# Designing a minibinder for a GreA/GreB domain protein

The target is a protein from Actinomycetes that contains a transcription elongation factor GreA/GreB C-terminal domain. The sequence used here may be only one domain of it.

Target sequence: MSERQTPDADTKRRVVDALTERVREELAATQAKVDSEQAASELDPEDVVRADDQSQADDAGDLKPLLERSASRQQEILDAIEALDFSETDTARPGAVIGFDGDRYVLGVVADAFEVDGITYEGIAPDAPVAAAVDGLSAGDSFPIGTRTVRLDFVI

The binder is a helical miniprotein of 63 residues, starting from: SNYYKEDEKLVKEADELVDFFAYIDPELTIEIFRKYIKKLKNPKFRKELEEEKKRFENRVYLQ

Predicted complex (target, then binder):
């Protein structure tokens, strides 16, 4: 039950690679859907004739702008990840992998839970209150989460 | 060729899109539900997807 050791540098590299790959795959899938919506619109000659009359009945055109905005947001997330410094660190800062309460996080990224080697990691967004509370701390330091005081288990 | 066979594909597409965007873009997720509900011909599938949309909206707007 105590086999969850502090991750090492090789594990951190795999975590960052898995995170980056997931975001790239999500972006590629979103862009594929944008392309599919564009192709469907171009193959329907009635779009041109009925665009103004069909705004509610033909939502395909309306969905594409929303998909494009989502793709732009995902690209921003990917760019932010690629701009982070993921080198090893002894203090919590954007780009660190940290642990507390038996859970593991990548600090400074927007990401849902993902697994590496059977262990779950999750992003802590750069503007999250926890990110501010933990900034600059080292393993063994404490910080507040809501009404609780939590101890930082590791930083890498 | 079968009317309802295409609906099975559409439900799978909707589910995959919702899984991708639910926590990334709630507004897009709602539009995905609306688009696919309009495409479905099977009233049972349409009702099921409408109920899923309601559960999603309650989760997003109650928080």
């Amino acid at each position: 039950m105590s086999e969850r050791q502090t991750p090492d540098a090789d594990t951190k590299r795999r975590v960052v690679d898995a995170l980056t790959e997931r975001v790239r795959e999500e972006l590629a899938a979103t862009q594929a859907k944008v392309d599919s919506e564009q192709a469907a619109s171009e193959l329907d000659p009635e779009d041109v004739v009925r665009a103004d009359d069909q705004s509610q009945a033909d939502d395909a055109g309306d969905l594409k702008p929303l998909l494009e905005r989502s793709a732009s947001r995902q690209q921003e997330i990917l760019d932010a990840i690629e701009a982070l410094d993921f080198s090893e660190t002894d203090t919590a800062r954007p780009g660190a992998v940290i642990g507390f309460d038996g859970d593991r996080y990548v600090l400074g990224v927007v990401a849902d839970a993902f697994e590496v080697d059977g262990i779950t990691y999750e992003g802590i967004a750069p503007d999250a209150p926890v990110a501010a509370a933990v900034d600059g701390l080292s393993a063994g330091d404490s910080f507040p989460i809501g009404t609780r005081t939590v101890r930082l288990d590791f930083v890498i | 060729s079968n009317y309802y066979k295409e609906d099975e594909k559409l439900v799978k597409e909707a589910d995959e899109l919702v899984d991708f965007f639910a926590y990334i873009d709630p507004e897009l997720t709602i539009e995905i539900f609306r688009k696919y509900i309009k495409k479905l011909k099977n009233p049972k599938f349409r009702k099921e997807l409408e109920e899923e949309k309601k559960r999603f909206e309650n989760r997003v707007y109650l928080q």

The site on the target is mostly helical. One stretch presents E26, A29, T30, K33 and E37. Another, from D52 to Q74, sets the hydrophobic L63, L66 and L67 among charged and polar neighbours.

All structures and binding effects described here come from computation, not from measurement. Each mutant is compared with the parent, meaning the best design up to that point.

## The first two binder helices and their connecting loop

Q: What does L17G/Y23K/R34T do to the starting design?

A: Predicted affinity stays about the same. The replacements remove a hydrophobic side chain from helix 1, put a positive charge in the loop and take one out of helix 2. Neither design can be placed reliably on the target, so there are no contacts to compare. The starting design remains the parent.

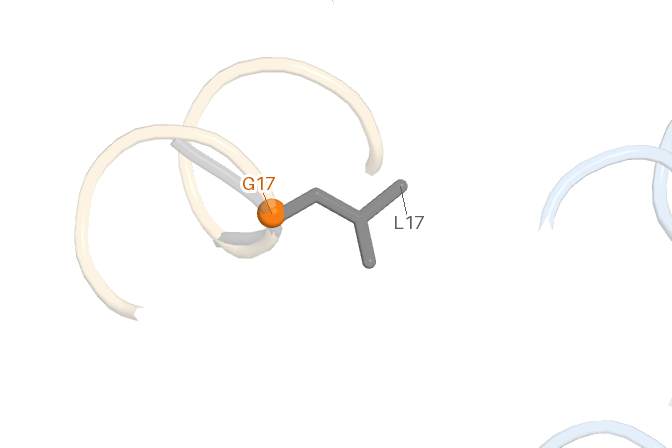
Position 17 in L17G, with the old binder laid onto the new pose and no target residue near enough to draw; close-ups show old side chains in gray, new ones in orange and target residues in blue. Throughout, dashed lines are the polar contacts of just the one model drawn; the text follows the consensus of the predictions, so the two can differ.

Q: How does F33L/K35F, in helix 2, fare?

A: It outperforms the parent in silico, and both replacements are kept. The binder now has a defined placement, with F35 against target D62 and L63, while binder L33 makes no lasting contact. An aromatic ring plausibly covers the target leucine better than a charged lysine can, though L33 could contribute through the fold.

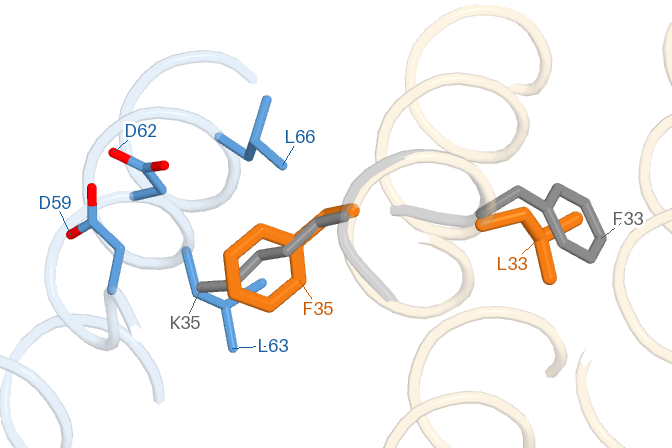
K35F and F33L with target D59, D62, L63 and L66, the old binder laid onto the new pose.

Q: What follows from F20H/E27I/K44E?

A: Predicted affinity falls, and the parent stays. Binder F20 rests on target E26 and A29, whereas H20 lies against target K33 instead. Binder positions 27 and 44 have no stable partner before or after, and binder K38 gains contact with target A60. The altered packing at position 20 may be the cost, but it cannot be separated from the two charge changes.

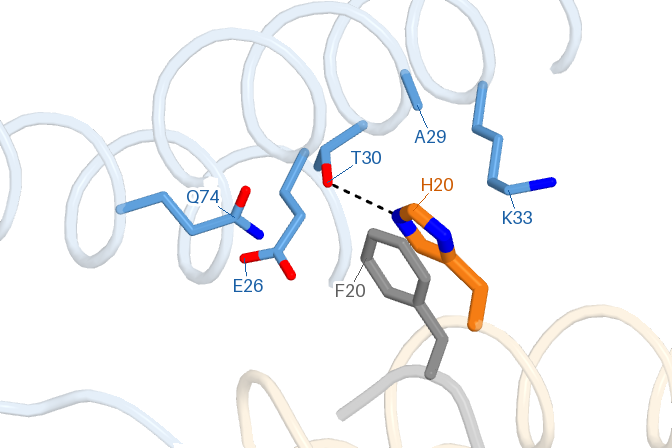
F20H with target E26, A29, T30, K33 and Q74.

Q: How does F20M/I24F/Y36K compare with the parent?

A: It is far less likely to bind, by the model, and is dropped. In the parent, F20 meets target E26 and A29, I24 meets target E26 and Q74, and Y36 covers target L63. The mutant has no dependable placement. A bulkier loop residue or a charge beside the target leucine could each disturb the fit, as could losing the ring at position 20.

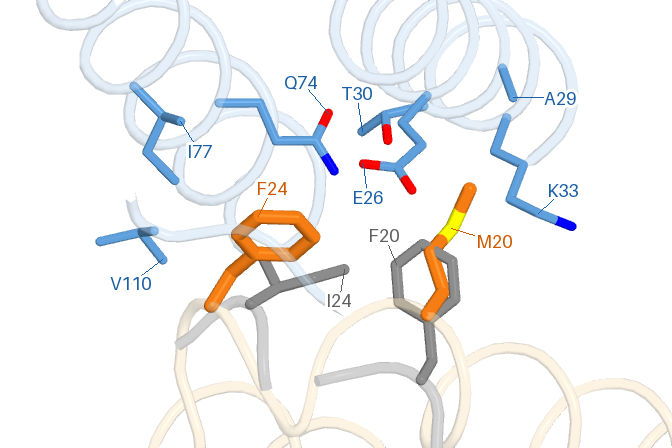
I24F and F20M with target E26, A29, T30, K33, Q74, I77 and V110.

Q: What happens with L28M/F35N?

A: Predicted affinity is much lower, so neither replacement is kept. The parent sets L28 against target L66 and S70, and F35 against target D62 and L63, but the mutant cannot be positioned with confidence. Small, polar asparagine is probably a poor substitute for a ring lying on leucine, although M28 may share the blame.

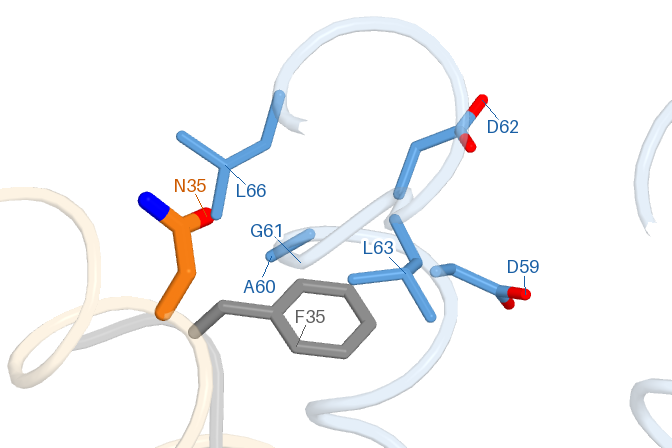
F35N with target D59, A60, G61, D62, L63 and L66.

Q: What is the effect of F21M/I24Q?

A: The mutant underperforms in silico and is set aside. Binder F21 normally reaches across both target stretches, touching T30, L67 and S70, while binder I24 sits on target E26 and Q74. With more flexible side chains at both positions, the binding mode becomes uncertain, perhaps because neither reproduces the original shape.

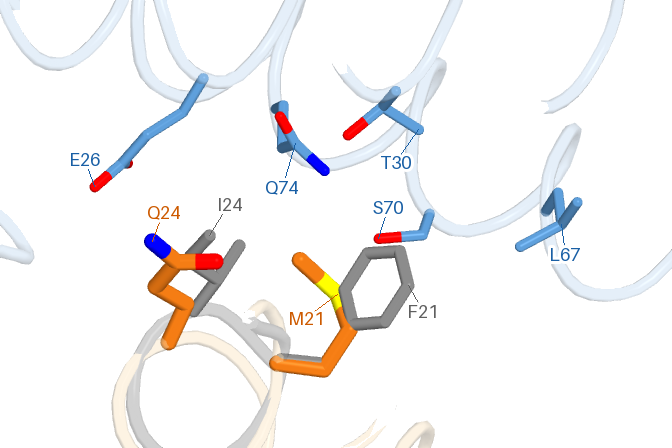
I24Q and F21M with target E26, T30, L67, S70 and Q74, the mutant laid onto the parent's pose.

Q: Where does L28T/E31P/Y36S leave the design?

A: This is expected to be a far weaker binder, and the parent is retained. All three original residues touch target leucines: L28 and E31 lie on L66, and Y36 on L63. Binder E31 also forms a salt bridge with target R69. No reliable complex emerges for the mutant. Proline may distort helix 2, and threonine and serine offer less hydrophobic surface.

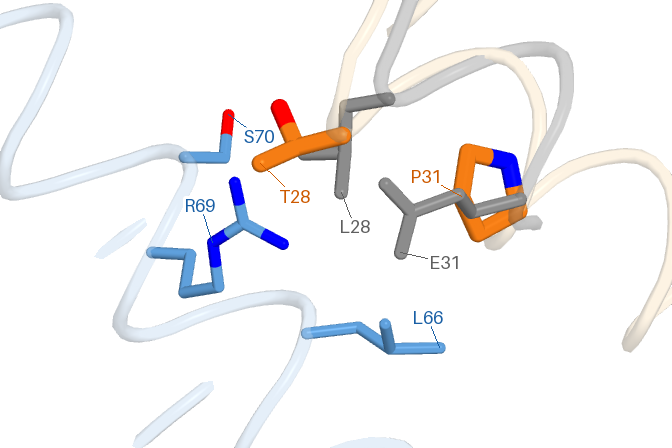
L28T and E31P with target L66, R69 and S70.

Q: How does the design respond to F20L/I24W?

A: Predicted affinity is lower, and the pair is discarded. The parent's F20 and I24 both lie against target E26, reaching A29 and Q74 respectively, but the mutant's contacts are too uncertain to assign. Tryptophan may fit poorly in the isoleucine's place, though position 20 changes too.

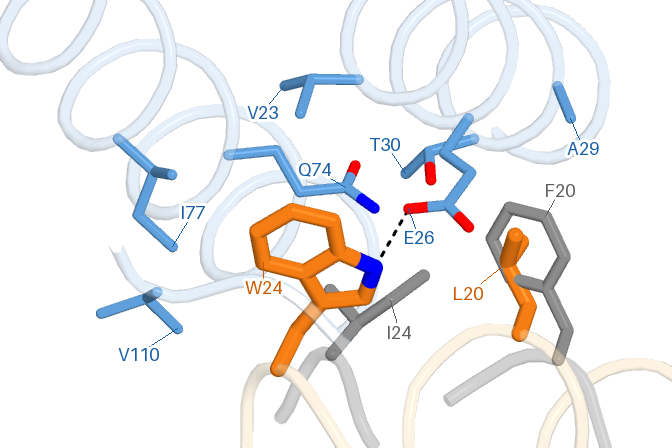
I24W and F20L with target V23, E26, A29, T30, Q74, I77 and V110.

Q: What does E31F/F35I/Y36H do?

A: It underperforms by a wide margin in silico and is not carried forward. Phenylalanine cannot form the salt bridge that binder E31 makes with target R69, and both rings that cover target L63 are replaced. The binder no longer finds a clear placement, which suggests that this surface needs matching shape and charge as well as hydrophobic side chains.

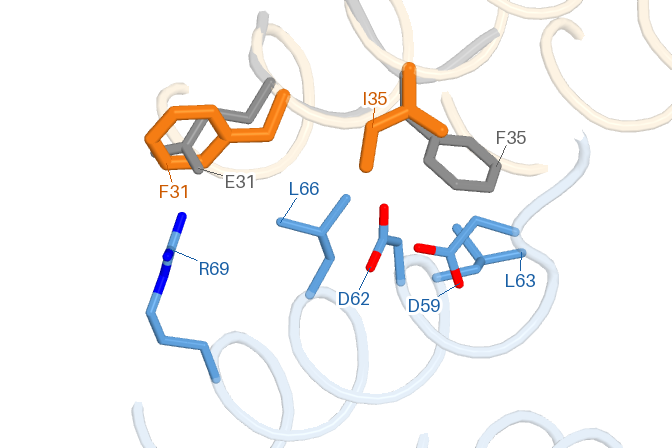
F35I and E31F with target D59, D62, L63, L66 and R69, the mutant laid onto the parent's pose.

Q: What comes of F20H/Y23G/L28A?

A: Predicted affinity rises sharply, and this mutant becomes the parent. Where F20 touches target E26 and A29, H20 lies against A29 and K33 and hydrogen bonds to T30. G23 only grazes target D112, on which Y23 rests. A28 gives up the leucine's packing on target L66 and S70, just brushing them and R73. Binder I32 now reaches target L66, while binder D25 loses its packing against target R73.

F20H also appears in an earlier, discarded mutant, without the hydrogen bond. The smaller residues at 23 and 28 may let the binder settle so that histidine can form it, but no single replacement can claim the gain.

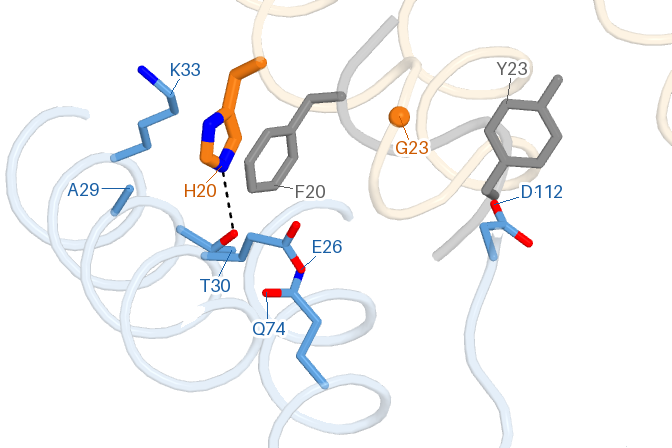
F20H and Y23G with target E26, A29, T30, K33, Q74 and D112.

## The charged rim and the centre it surrounds

Q: How does E13K/D19K/E27I fare?

A: It is more likely to bind, by the model, and all three replacements are carried forward. None of the original acidic residues holds a target contact. Now K13 forms a salt bridge with target E37 and I27 leans on target R73, whose long side chain offers some nonpolar surface. K19 remains unpaired. Either new contact could explain the gain, as could reduced repulsion from an acidic target.

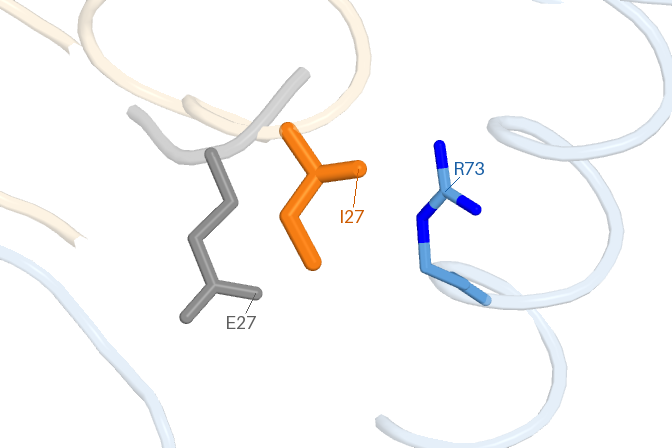
E27I with target R73.

Q: What happens with E6R/E8K/L62G?

A: Predicted affinity falls steeply, and the parent stands. None of these binder positions has a consistent target partner in the parent, yet the mutant loses its defined placement. The contacts do not explain this. Reversing charges in helix 1 or putting glycine in helix 3 might unsettle the binder's own fold.

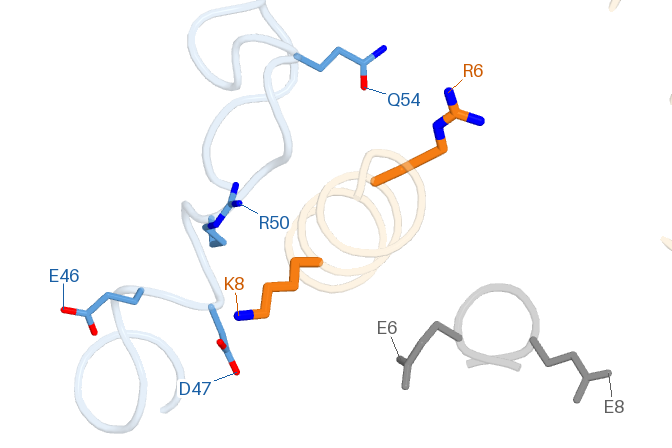
E6R and E8K with target E46, D47, R50 and Q54, the mutant laid onto the parent's pose.

Q: What is the result of D15L/A28L/R46K?

A: The mutant is expected to be a weaker binder and is dropped. Positions 15 and 46 stay out of contact, while L28 presses on target L66, L67 and S70, a surface that alanine only skims. The binder shifts: H20 loses target A29 and its hydrogen bond to T30, and binder L17 leaves target L63. Binder F21 gains target K33, binder K39 gains target D59, and binder E6 nears the like-charged target D52. Extra bulk at 28 may improve local packing at the expense of helix 1.

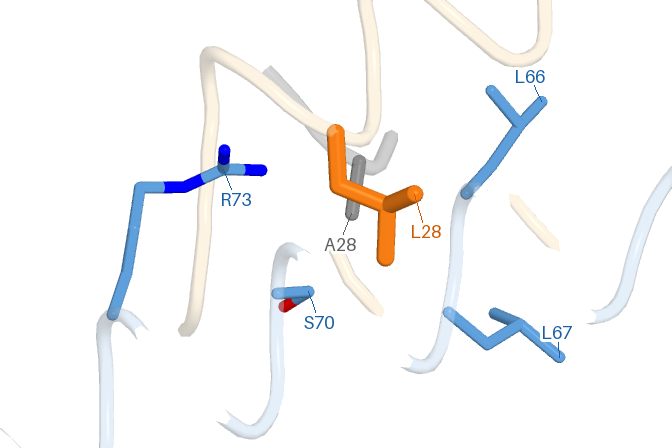
A28L with target L66, L67, S70 and R73.

Q: What does R34I do on its own?

A: Predicted affinity is higher, and I34 joins the parent. Neither arginine nor isoleucine here holds a contact with the target, so the effect appears indirect. Further along helix 2, K39 gains packing and a salt bridge with target D59. That may outweigh binder L17 losing target K33 and binder E6 approaching the acidic target D52.

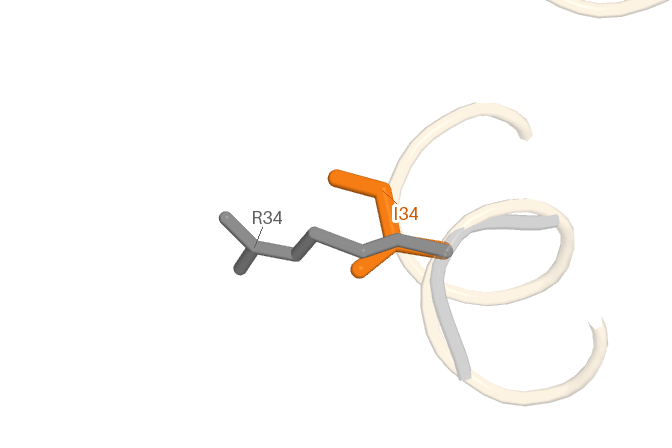
R34I with the old binder laid onto the new pose and no target residue near enough to draw.

Q: How does E31Y compare with this parent?

A: It underperforms in silico, so E31 stays. Tyrosine preserves the contact with target L66 but loses the salt bridge to target R69. Elsewhere, binder I27 leaves target R73, binder L17 trades target L63 for K33, binder Y36 picks up target L63, and binder E6 moves away from target D52. Glutamate probably suits this position because its carbon stem can lie on leucine while its charged tip pairs with arginine.

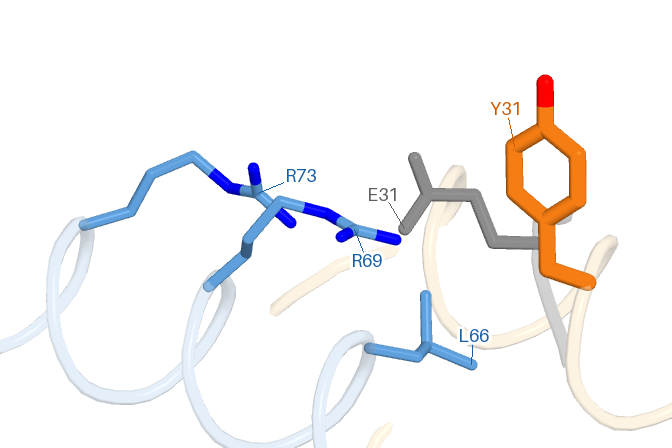
E31Y with target L66, R69 and R73.

Q: What follows from F21Y/E52L?

A: The mutant is much less likely to bind, by the model, and is discarded. Y21 keeps the phenylalanine's contacts with target T30 and L67 and adds a hydrogen bond to T30, but no longer rests on S70. Binder position 52 has no lasting contact in either form. The salt bridge from binder K13 to target E37 disappears, binder L17 leaves target L63, and binder E6 withdraws from target D52. Accommodating the hydroxyl may displace helix 1, although an effect of E52L cannot be excluded.

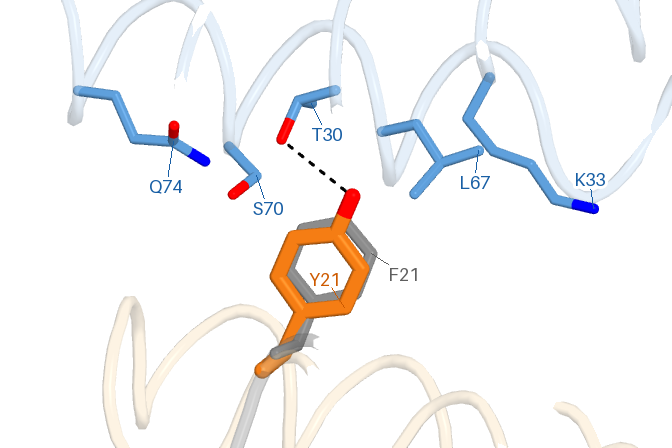
F21Y with target T30, K33, L67, S70 and Q74.

Q: What is the effect of K9L?

A: Predicted affinity is essentially unchanged, and the parent keeps K9. The lysine only brushes target Q56, and leucine finds no stable partner, so this position seems to contribute little in either form.

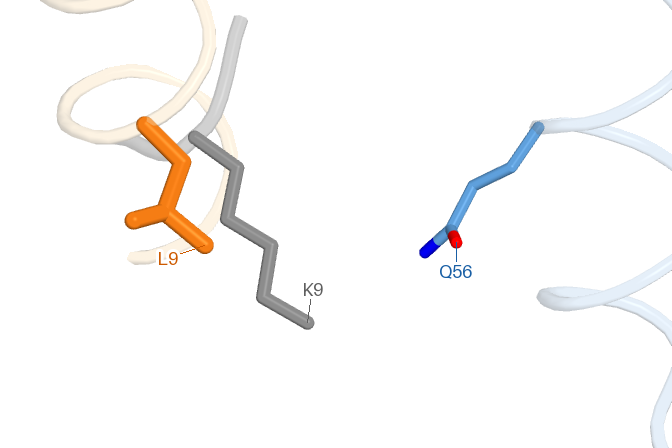
K9L with target Q56.

## The interface as a whole

The best design carries E13K/D19K/F20H/Y23G/E27I/L28A/F33L/R34I/K35F. It far outperforms the start in silico, and its interface is modelled with confidence.

Final sequence: SNYYKEDEKLVKKADELVKHFAGIDPIATIEILIFYIKKLKNPKFRKELEEEKKRFENRVYLQ

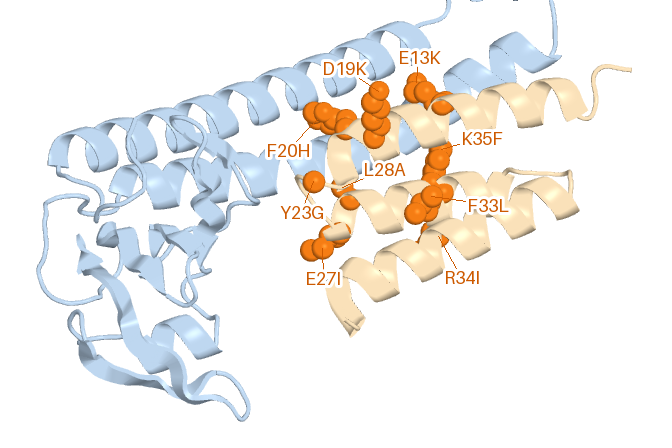
The final complex, with the target in pale blue, the binder in pale orange and side chains that differ from the start as orange spheres.

The predictions favor a binder that covers the target's leucines with well-fitted hydrophobic side chains. Binder L17 and F35 lie on target L63, binder I32 on target L66, and binder F21 across target T30, L67 and S70. Beside this centre, binder I24 rests on target E26 and Q74, and binder I27 on target R73. Histidine at binder position 20 is favored in designs where it can hydrogen bond to target T30, together with small residues at 23 and 28. Isoleucine is preferred to arginine at 34, apparently for indirect reasons.

Around the rim, the predictions favor complementary charges: binder K13 with target E37, binder E31 with target R69, binder K39 with target D59, and binder D25 with target R73, alongside its hydrogen bond to target S70. Binder E6 hydrogen bonds to target Q56, although it sits near the like charge of target D52.

They argue against trading the charge of binder E31 for an aromatic ring. With less certainty, because the replacements come in groups, they also disfavor changing F21, I24 or F35, restoring bulk at 28, putting proline in helix 2, or combining charge reversals at 6 and 8 with glycine at 62. A new local contact is expected to help most when the rest of the interface stays in place.